# Nanobody edits against an actinomycete sigma-70 region 2 protein

The target is an RNA polymerase sigma-70 region 2 domain-containing protein from Actinomycetes.

Target sequence: MRGKDPGRLSARSNPTLKDRPMLMALAFRMVGSTHDAEDVVQETYARWYAMSPSARAGIKSATAWLVRVAGRICLDHLGSARVRREKYTGEWLP

Starting nanobody, numbered sequentially along the chain: QVQLVESGGGLVQAGGTLKLSCAASGSIYNILAMAWYRQAPGKQRELVASINILDDTNYADSVKGRFTISKDNAENTLYLRMNSLKPEDTAVYYCKAEVYGRGGSYDYWGQGTQVTVSS

Backbone model:
Amino acid sequence: MRGKDPGRLSARSNPTLKDRPMLMALAFRMVGSTHDAEDVVQETYARWYAMSPSARAGIKSATAWLVRVAGRICLDHLGSARVRREKYTGEWLP
Amino acid sequence: QVQLVESGGGLVQAGGTLKLSCAASGSIYNILAMAWYRQAPGKQRELVASINILDDTNYADSVKGRFTISKDNAENTLYLRMNSLKPEDTAVYYCKAEVYGRGGSYDYWGQGTQVTVSS
Repeated sequence: MRGKDPGRLSARSNPTLKDRPMLMALAFRMVGSTHDAEDVVQETYARWYAMSPSARAGIKSATAWLVRVAGRICLDHLGSARVRREKYTGEWLP
Repeated sequence: QVQLVESGGGLVQAGGTLKLSCAASGSIYNILAMAWYRQAPGKQRELVASINILDDTNYADSVKGRFTISKDNAENTLYLRMNSLKPEDTAVYYCKAEVYGRGGSYDYWGQGTQVTVSS
């Protein structure tokens, strides 16, 4: 997990730690465990910061991206592999 | 580990249309974004169009209004429909995927497909 920099935050440029409480709430509702929700949120941000600057710049809404990815990761945590994988093995992340 | 296979290139007269395909396989689950690049002889490889998981698209100014990037998630295939082709569009076209993995993200490239536009 990376630290916060409030002076550089914008919805267009980079996600901020301000999105983290909302992502935690979403993940907890889906996975039912604080520990698992923290792992989901950590991986979501890890994927964001792993992207190249050009790919990140192409994202119109960082918050929407974070929600989509967190939701996908939650489904991975929840699923029996059979049920959850039917759609996801045939597609990119949400 | 992702494999990308392009197809659909060929020779076409100016004003013509081509549709390129890029079939993706392997660890496609971790793809963060896909793009088409092209490289003409003696020039650097340049971005043509990109698409992300939210279907946000971006185009080089030189192709806006003429080219359309799209994807078919069920078939794991990226497309580039190229209309109103010009001789200056002649290049090898490459499919690229940016893939999340251990230690960051990684670029995977196809072998390319030749597009030749004659006047």

All structures and binding outcomes here are computed predictions, and none comes from an assay.

## CDR1 and CDR2

The p.Ile31Val and p.Asn52Phe pair severely compromises predicted affinity relative to the starting design, which remains the incumbent. In the binder, Ile31 of CDR1 has no consistent target contact, and Asn52 of CDR2 only grazes target Gly58 and Ile59. The variant cannot be placed reliably on the target, perhaps because a phenyl ring is too bulky at 52.

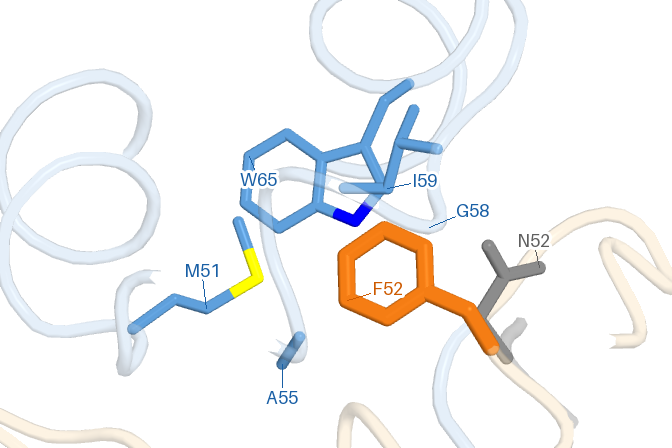
p.Asn52Phe overlaid on the earlier pose near target Gly58 and Ile59, with the old side chain gray, the new one orange and target residues blue. Only one of the repeated predictions is pictured each time, with dashes for its possible hydrogen bonds; only those that persist from model to model count as bonds in the text.

Scoring p.Met34Phe with p.Leu54Gln suggests far poorer binding. Binder Leu54 rests against target Ala64, Trp65 and Arg68, while binder Met34 makes no lasting contact. No convincing complex emerges. Polar glutamine may suit that surface poorly, or phenylalanine may disturb the nanobody's core.

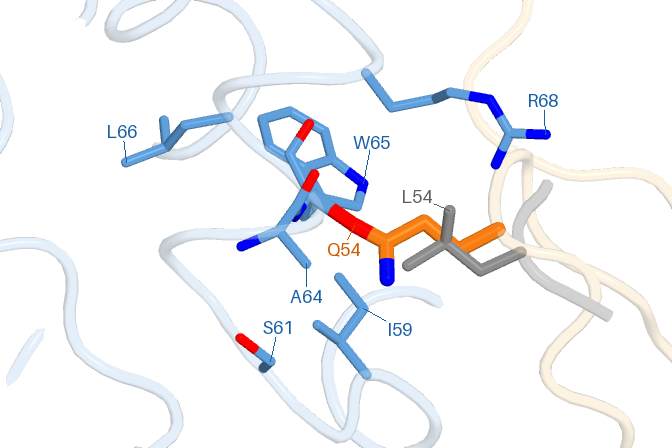
p.Leu54Gln beside target Ala64, Trp65 and Arg68.

## CDR3 at target Ala50

Compared with the incumbent, p.Tyr100Leu with p.Ser105Arg is predicted to enhance affinity, and both edits carry forward. Binder Tyr100 lies against target Arg47 and Ala50, whereas leucine meets target Ala46. Binder Arg105 keeps serine's packing and hydrogen bond at target Ala50, and its longer chain also reaches target Ser52.

The pose shifts as well. Binder Leu32 settles against target Arg47 and Ala50, and binder Ser50 bonds to the target Ser54 backbone. Binder Tyr29, Ile53 and Leu54 give up contacts with target Arg72, Arg68 and Ala64, respectively. The gain may come from this reseating as much as from either side chain.

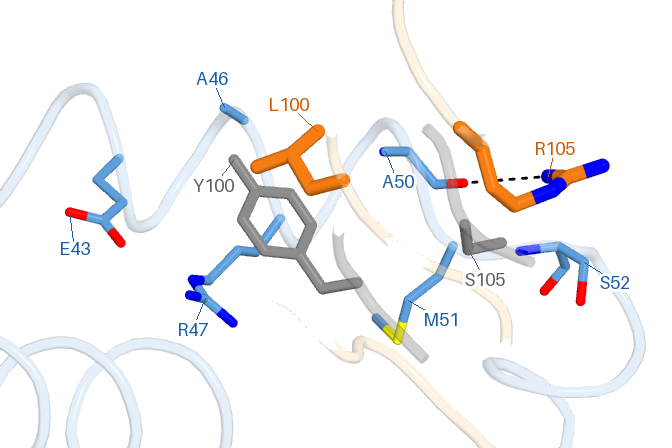
p.Tyr100Leu and p.Ser105Arg with target Ala46, Arg47, Ala50 and Ser52.

## The loops along target Arg47 to Arg72

The p.Asn30Trp and p.Ile53Phe combination sharply lowers predicted affinity. Binder Asn30 brushes target Arg47, and binder Ile53 has a backbone hydrogen bond with target Arg72. With both enlarged, the model finds no dependable pose. Crowding is plausible, but either ring could be responsible.

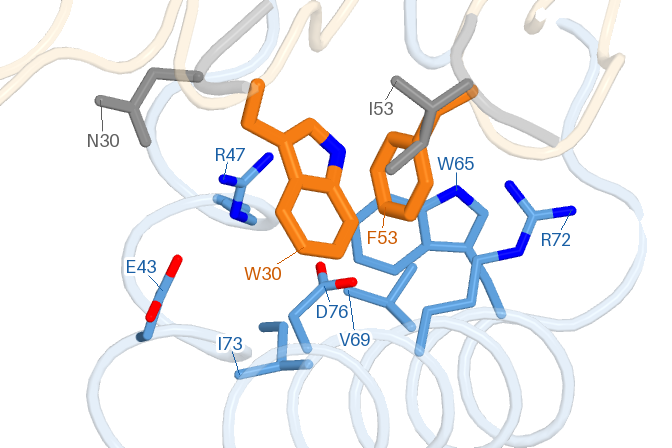
p.Asn30Trp and p.Ile53Phe overlaid on the earlier pose near target Arg47, Trp65 and Arg72.

Scoring p.Asn52Glu with p.Ile53Val points to much weaker binding, with no credible placement. In the incumbent, binder Asn52 hydrogen-bonds to the target Ala55 backbone. Glutamate is longer and has no side-chain donor, so it may forfeit that bond, while valine leaves less surface for packing at 53.

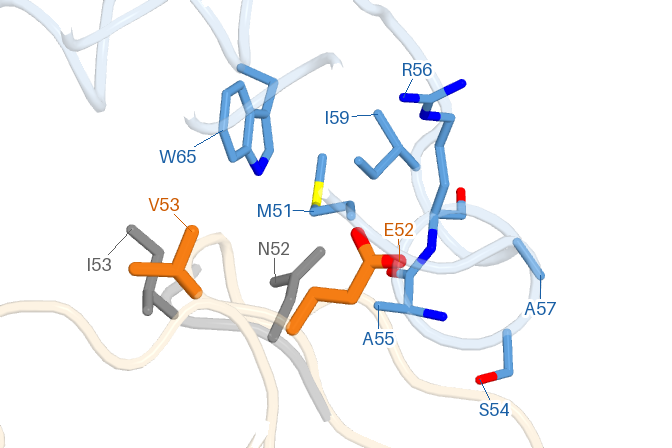
p.Asn52Glu and p.Ile53Val overlaid on the earlier pose near target Ala55, Ile59 and Trp65.

Against the incumbent, p.Asp56Thr with p.Arg105Thr is predicted to reduce affinity greatly. Binder Asp56 sits against target Gly58 and Ile59, and binder Arg105 spans target Ala50 and Ser52. The variant's pose is unresolved, possibly because short, branched threonine reproduces neither aspartate's charge nor arginine's reach.

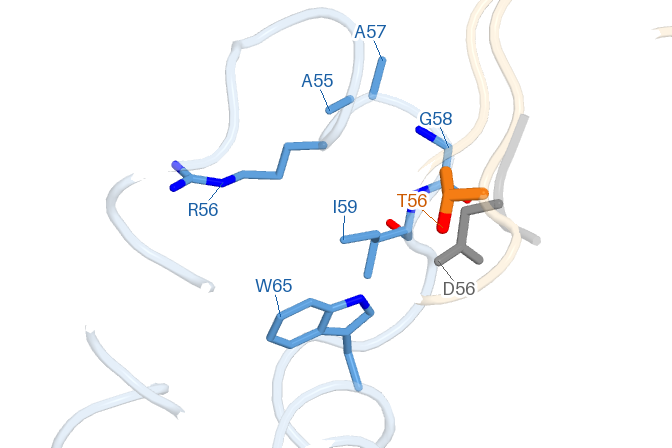
p.Asp56Thr overlaid on the earlier pose near target Gly58 and Ile59.

The p.Asn58Val and p.Glu98Ile edits badly compromise computed affinity and leave the binding mode uncertain. Binder Asn58 touches target Ala57, and binder Glu98 in CDR3 hydrogen-bonds to target Ser52. Isoleucine's side chain cannot form that bond, a likely cost, though valine's share is unknown.

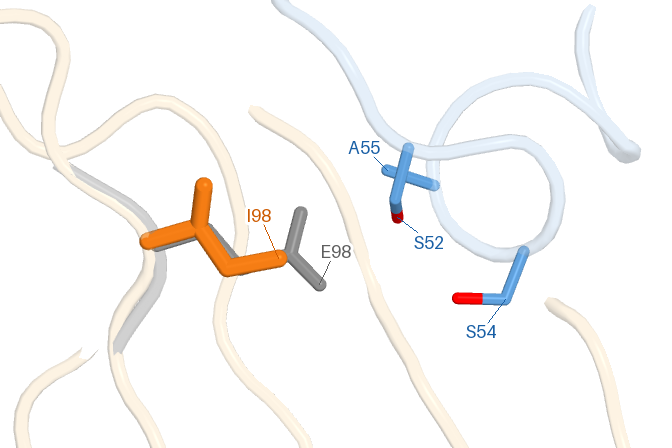
p.Glu98Ile overlaid on the earlier pose near target Ser52 and Ser54.

Scoring p.Tyr29Phe with p.Ile31Val suggests poorer binding. Binder Tyr29 hydrogen-bonds to target Glu43 and Asp76, leans on the latter, and bonds through its backbone to target Arg47. Phenylalanine lacks the hydroxyl and merely skims that arginine, as binder residue 31 does before and after. Losing the polar contacts probably matters in this pose.

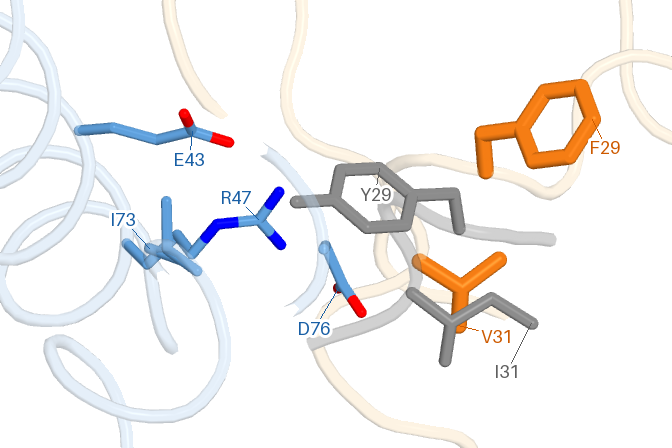
p.Tyr29Phe and p.Ile31Val with target Glu43, Arg47 and Asp76.

Relative to the incumbent, p.Asn30Gly with p.Arg105Ser is predicted to weaken affinity drastically, and no trustworthy pose results. Restoring serine at binder position 105 presumably gives up the reach to target Ser52. Glycine also removes binder Asn30's light contact with target Arg47 and may loosen CDR1.

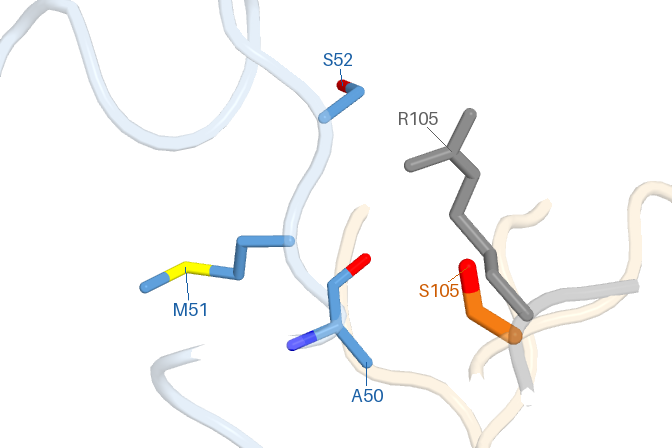
p.Arg105Ser overlaid on the earlier pose near target Ala50 and Ser52.

The p.Leu54Met and p.Arg105Pro pair cuts predicted affinity steeply, leaving no well-defined complex. Binder Leu54 now nestles against target Trp65, Arg68 and Val69, and methionine keeps its nonpolar character. Proline is the likelier culprit, since it constrains the backbone and has no donor for the bond to target Ala50.

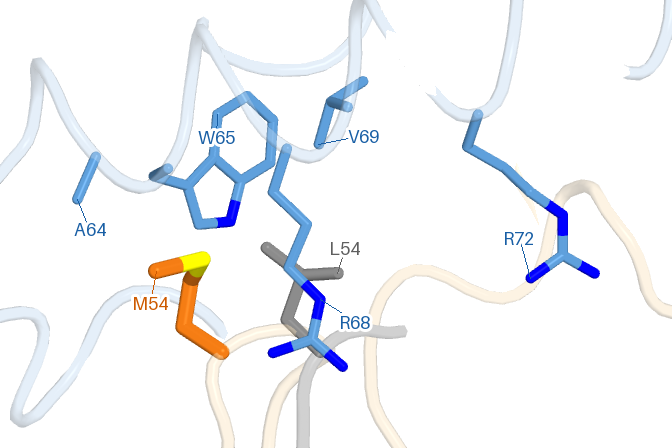
p.Leu54Met beside target Trp65, Arg68 and Val69.

## The binder flanks of target Arg47 to Ala57

Scoring p.Asn52Arg with p.Asn58Gly indicates far weaker binding, without a settled pose. Arginine may be too long to copy binder Asn52's bond to the target Ala55 backbone. Glycine at binder position 58 offers no side chain to target Ala57.

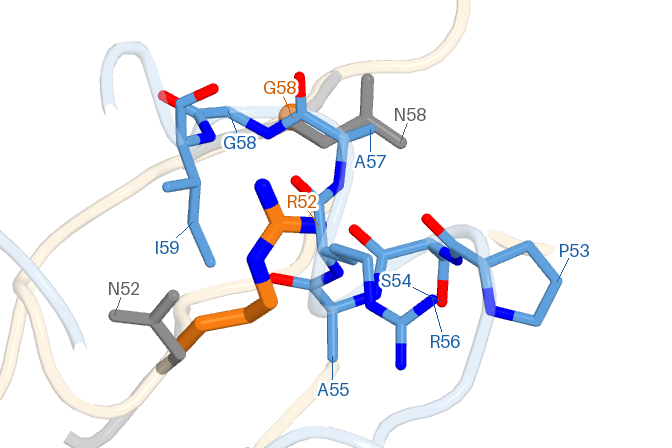
p.Asn52Arg and p.Asn58Gly overlaid on the earlier pose near target Ala55 and Ala57.

Compared with the incumbent, p.Asn30Phe with p.Ser50Tyr is predicted to reduce affinity heavily. Binder Ser50 bonds to the target Ser54 backbone, and binder Asn30 lies just within reach of target Arg47. The variant has no reliable placement, which suggests that at least one of these sites lacks room for a ring.

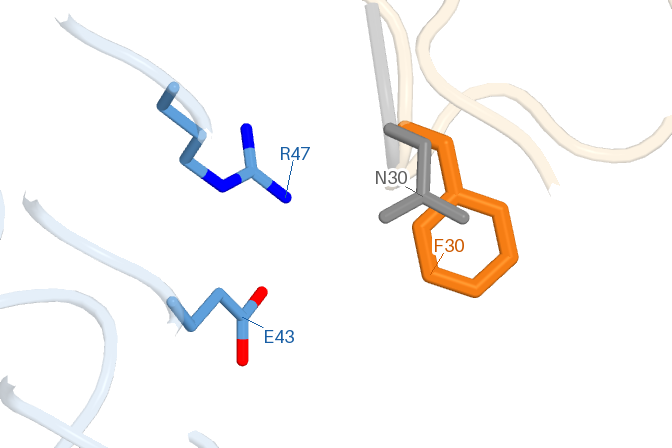
p.Asn30Phe overlaid on the earlier pose near target Glu43 and Arg47.

## CDR2 at the target Trp65 helix

The p.Ile53Phe and p.Leu54Met pair boosts predicted affinity and becomes the incumbent. Where binder Ile53 offers a backbone bond to target Arg72, phenylalanine fits against target Arg47, Trp65 and Val69. Binder Met54 retains leucine's contacts, extends to target Arg72 and bonds through its backbone to target Arg68. Binder Asp56 gains a hydrogen bond to target Trp65 and a salt bridge with target Arg68, while binder Tyr29 loses its backbone bond to target Arg47.

A broad ring and a flexible chain appear to cover this patch more fully. Each edit has already appeared in a losing variant, so either those partners were at fault or these two need each other.

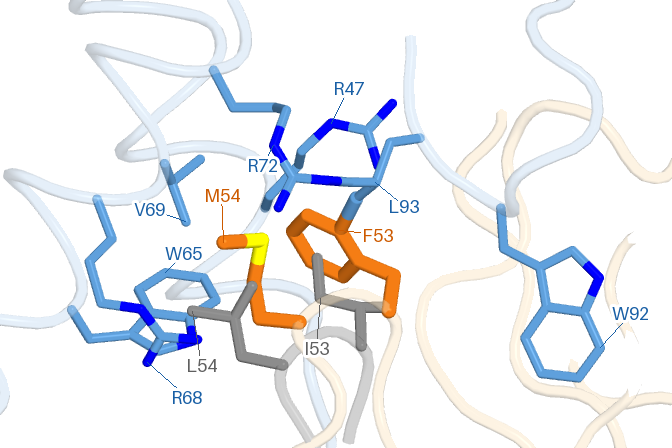
p.Ile53Phe and p.Leu54Met with target Arg47, Trp65, Arg68, Val69 and Arg72.

Scoring p.Asn52Arg with p.Asp56Asn suggests a large loss of binding, and the pose becomes indeterminate. Neutral asparagine cannot keep binder Asp56's salt bridge with target Arg68. Arginine at 52 again puts the bond to target Ala55 at risk, and adds positive charge facing an arginine-rich target.

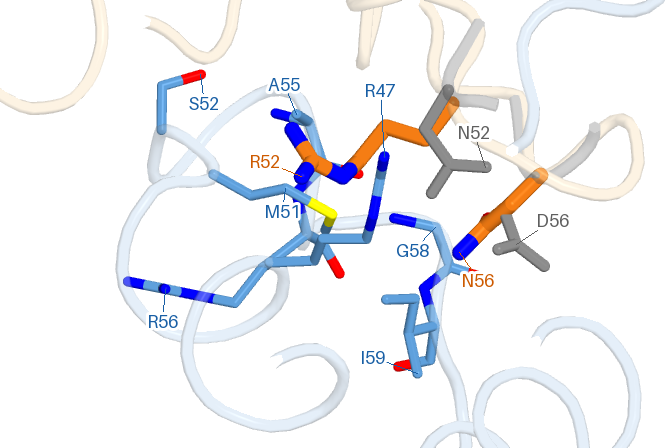
p.Asn52Arg and p.Asp56Asn overlaid on the earlier pose near target Ala55, Gly58 and Ile59.

## CDR1 and the ends of CDR2

Against the incumbent, p.Asn30Trp with p.Ser50Asn is predicted to lower affinity severely, with no convincing pose. Binder Asn30 now hydrogen-bonds to target Arg47, and binder Ser50 still bonds to the target Ser54 backbone. Larger side chains may spoil either geometry.

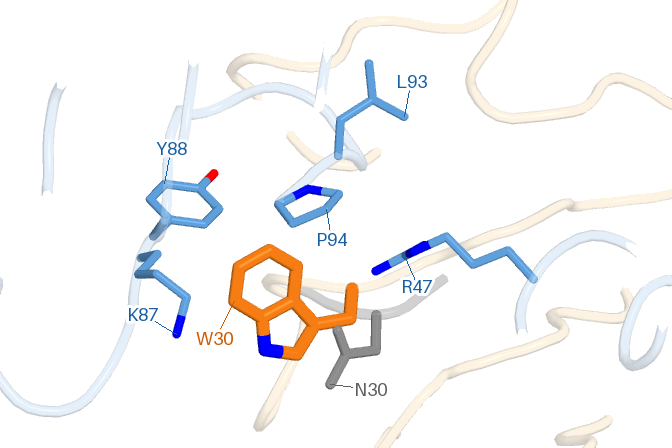
p.Asn30Trp overlaid on the earlier pose near target Arg47.

The p.Tyr29Ser and p.Asn58Trp edits raise predicted affinity, and both are kept. By this stage binder Tyr29 has no stable target contact, and neither does serine, which may explain why the hydroxyl-bearing ring is now expendable. Binder Trp58 lies against target Ala57 just as asparagine does. Its broader face may help, but the contacts do not explain the gain.

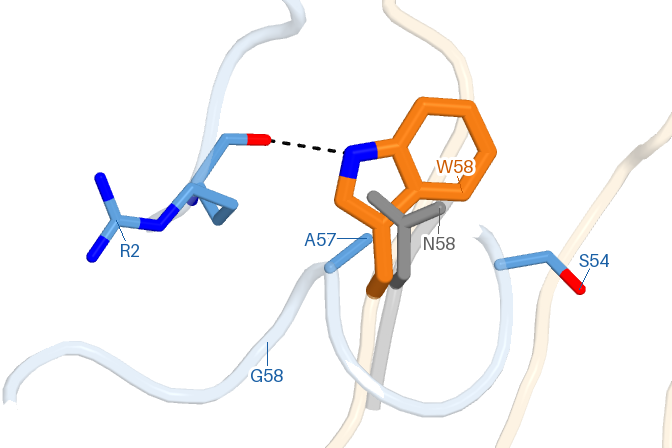
p.Asn58Trp with target Ser54, Ala57 and Gly58.

Scoring p.Ala33Gln with p.Thr57Leu suggests much poorer binding. Binder Gln33 keeps alanine's contact with target Ala55 and adds a hydrogen bond to target Ser54. Binder residue 57 only grazes target Gly58 in either form. However, binder Ser50 loses its bond to the target Ser54 backbone, and binder Asp56 leaves target Gly58, so the new bond may come at its neighbors' expense.

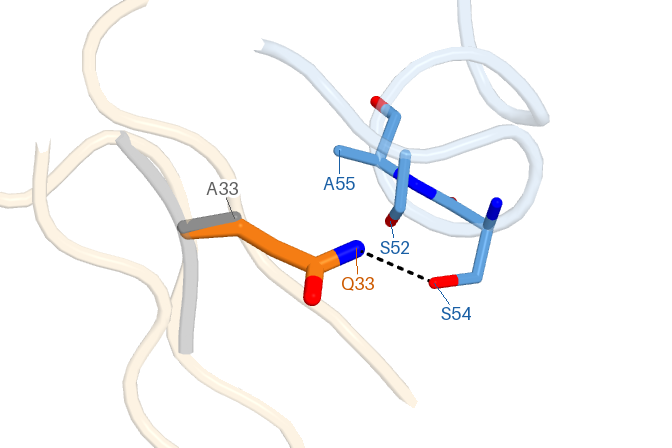
p.Ala33Gln with target Ser52, Ser54 and Ala55.

## The whole interface

The best design carries p.Tyr29Ser, p.Ile53Phe, p.Leu54Met, p.Asn58Trp, p.Tyr100Leu and p.Ser105Arg. It is predicted to bind far better than the start, with a confidently modelled interface.

Final sequence: QVQLVESGGGLVQAGGTLKLSCAASGSISNILAMAWYRQAPGKQRELVASINFMDDTWYADSVKGRFTISKDNAENTLYLRMNSLKPEDTAVYYCKAEVLGRGGRYDYWGQGTQVTVSS

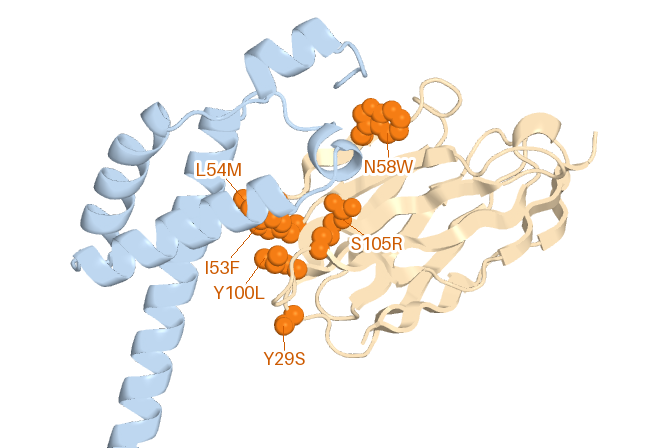
The final complex, with the target pale blue, the binder pale orange and side chains that differ from the start as orange spheres.

Since all edits come in pairs, preferences at single positions are inferences. The predictions favor large nonpolar side chains at binder positions 53 and 54, here phenylalanine and methionine, over target Trp65, Val69 and the adjacent arginines. They favor aspartate at 56 to pair with target Arg68. Binder Leu32 covers target Arg47, Ala50 and Met51, and tryptophan at 58 suits target Ala57.

Along target Ser54 and Ala55, the predictions favor compact binder residues: Ala33 for packing, and Ser50 and Asn52 for hydrogen bonds to the target backbone. Binder Asn30 and Glu98 supply polar partners for target Arg47 and Ser52, respectively. Long-reaching binder Arg105, introduced with Leu100, links target Ala50 and Ser52.

The predictions disfavor variants that put rings at binder position 30, enlarge 33, 50 or 52, remove the charge at 56 or 98, or shorten 105. An added hydrogen bond is not favored when established contacts are lost with it.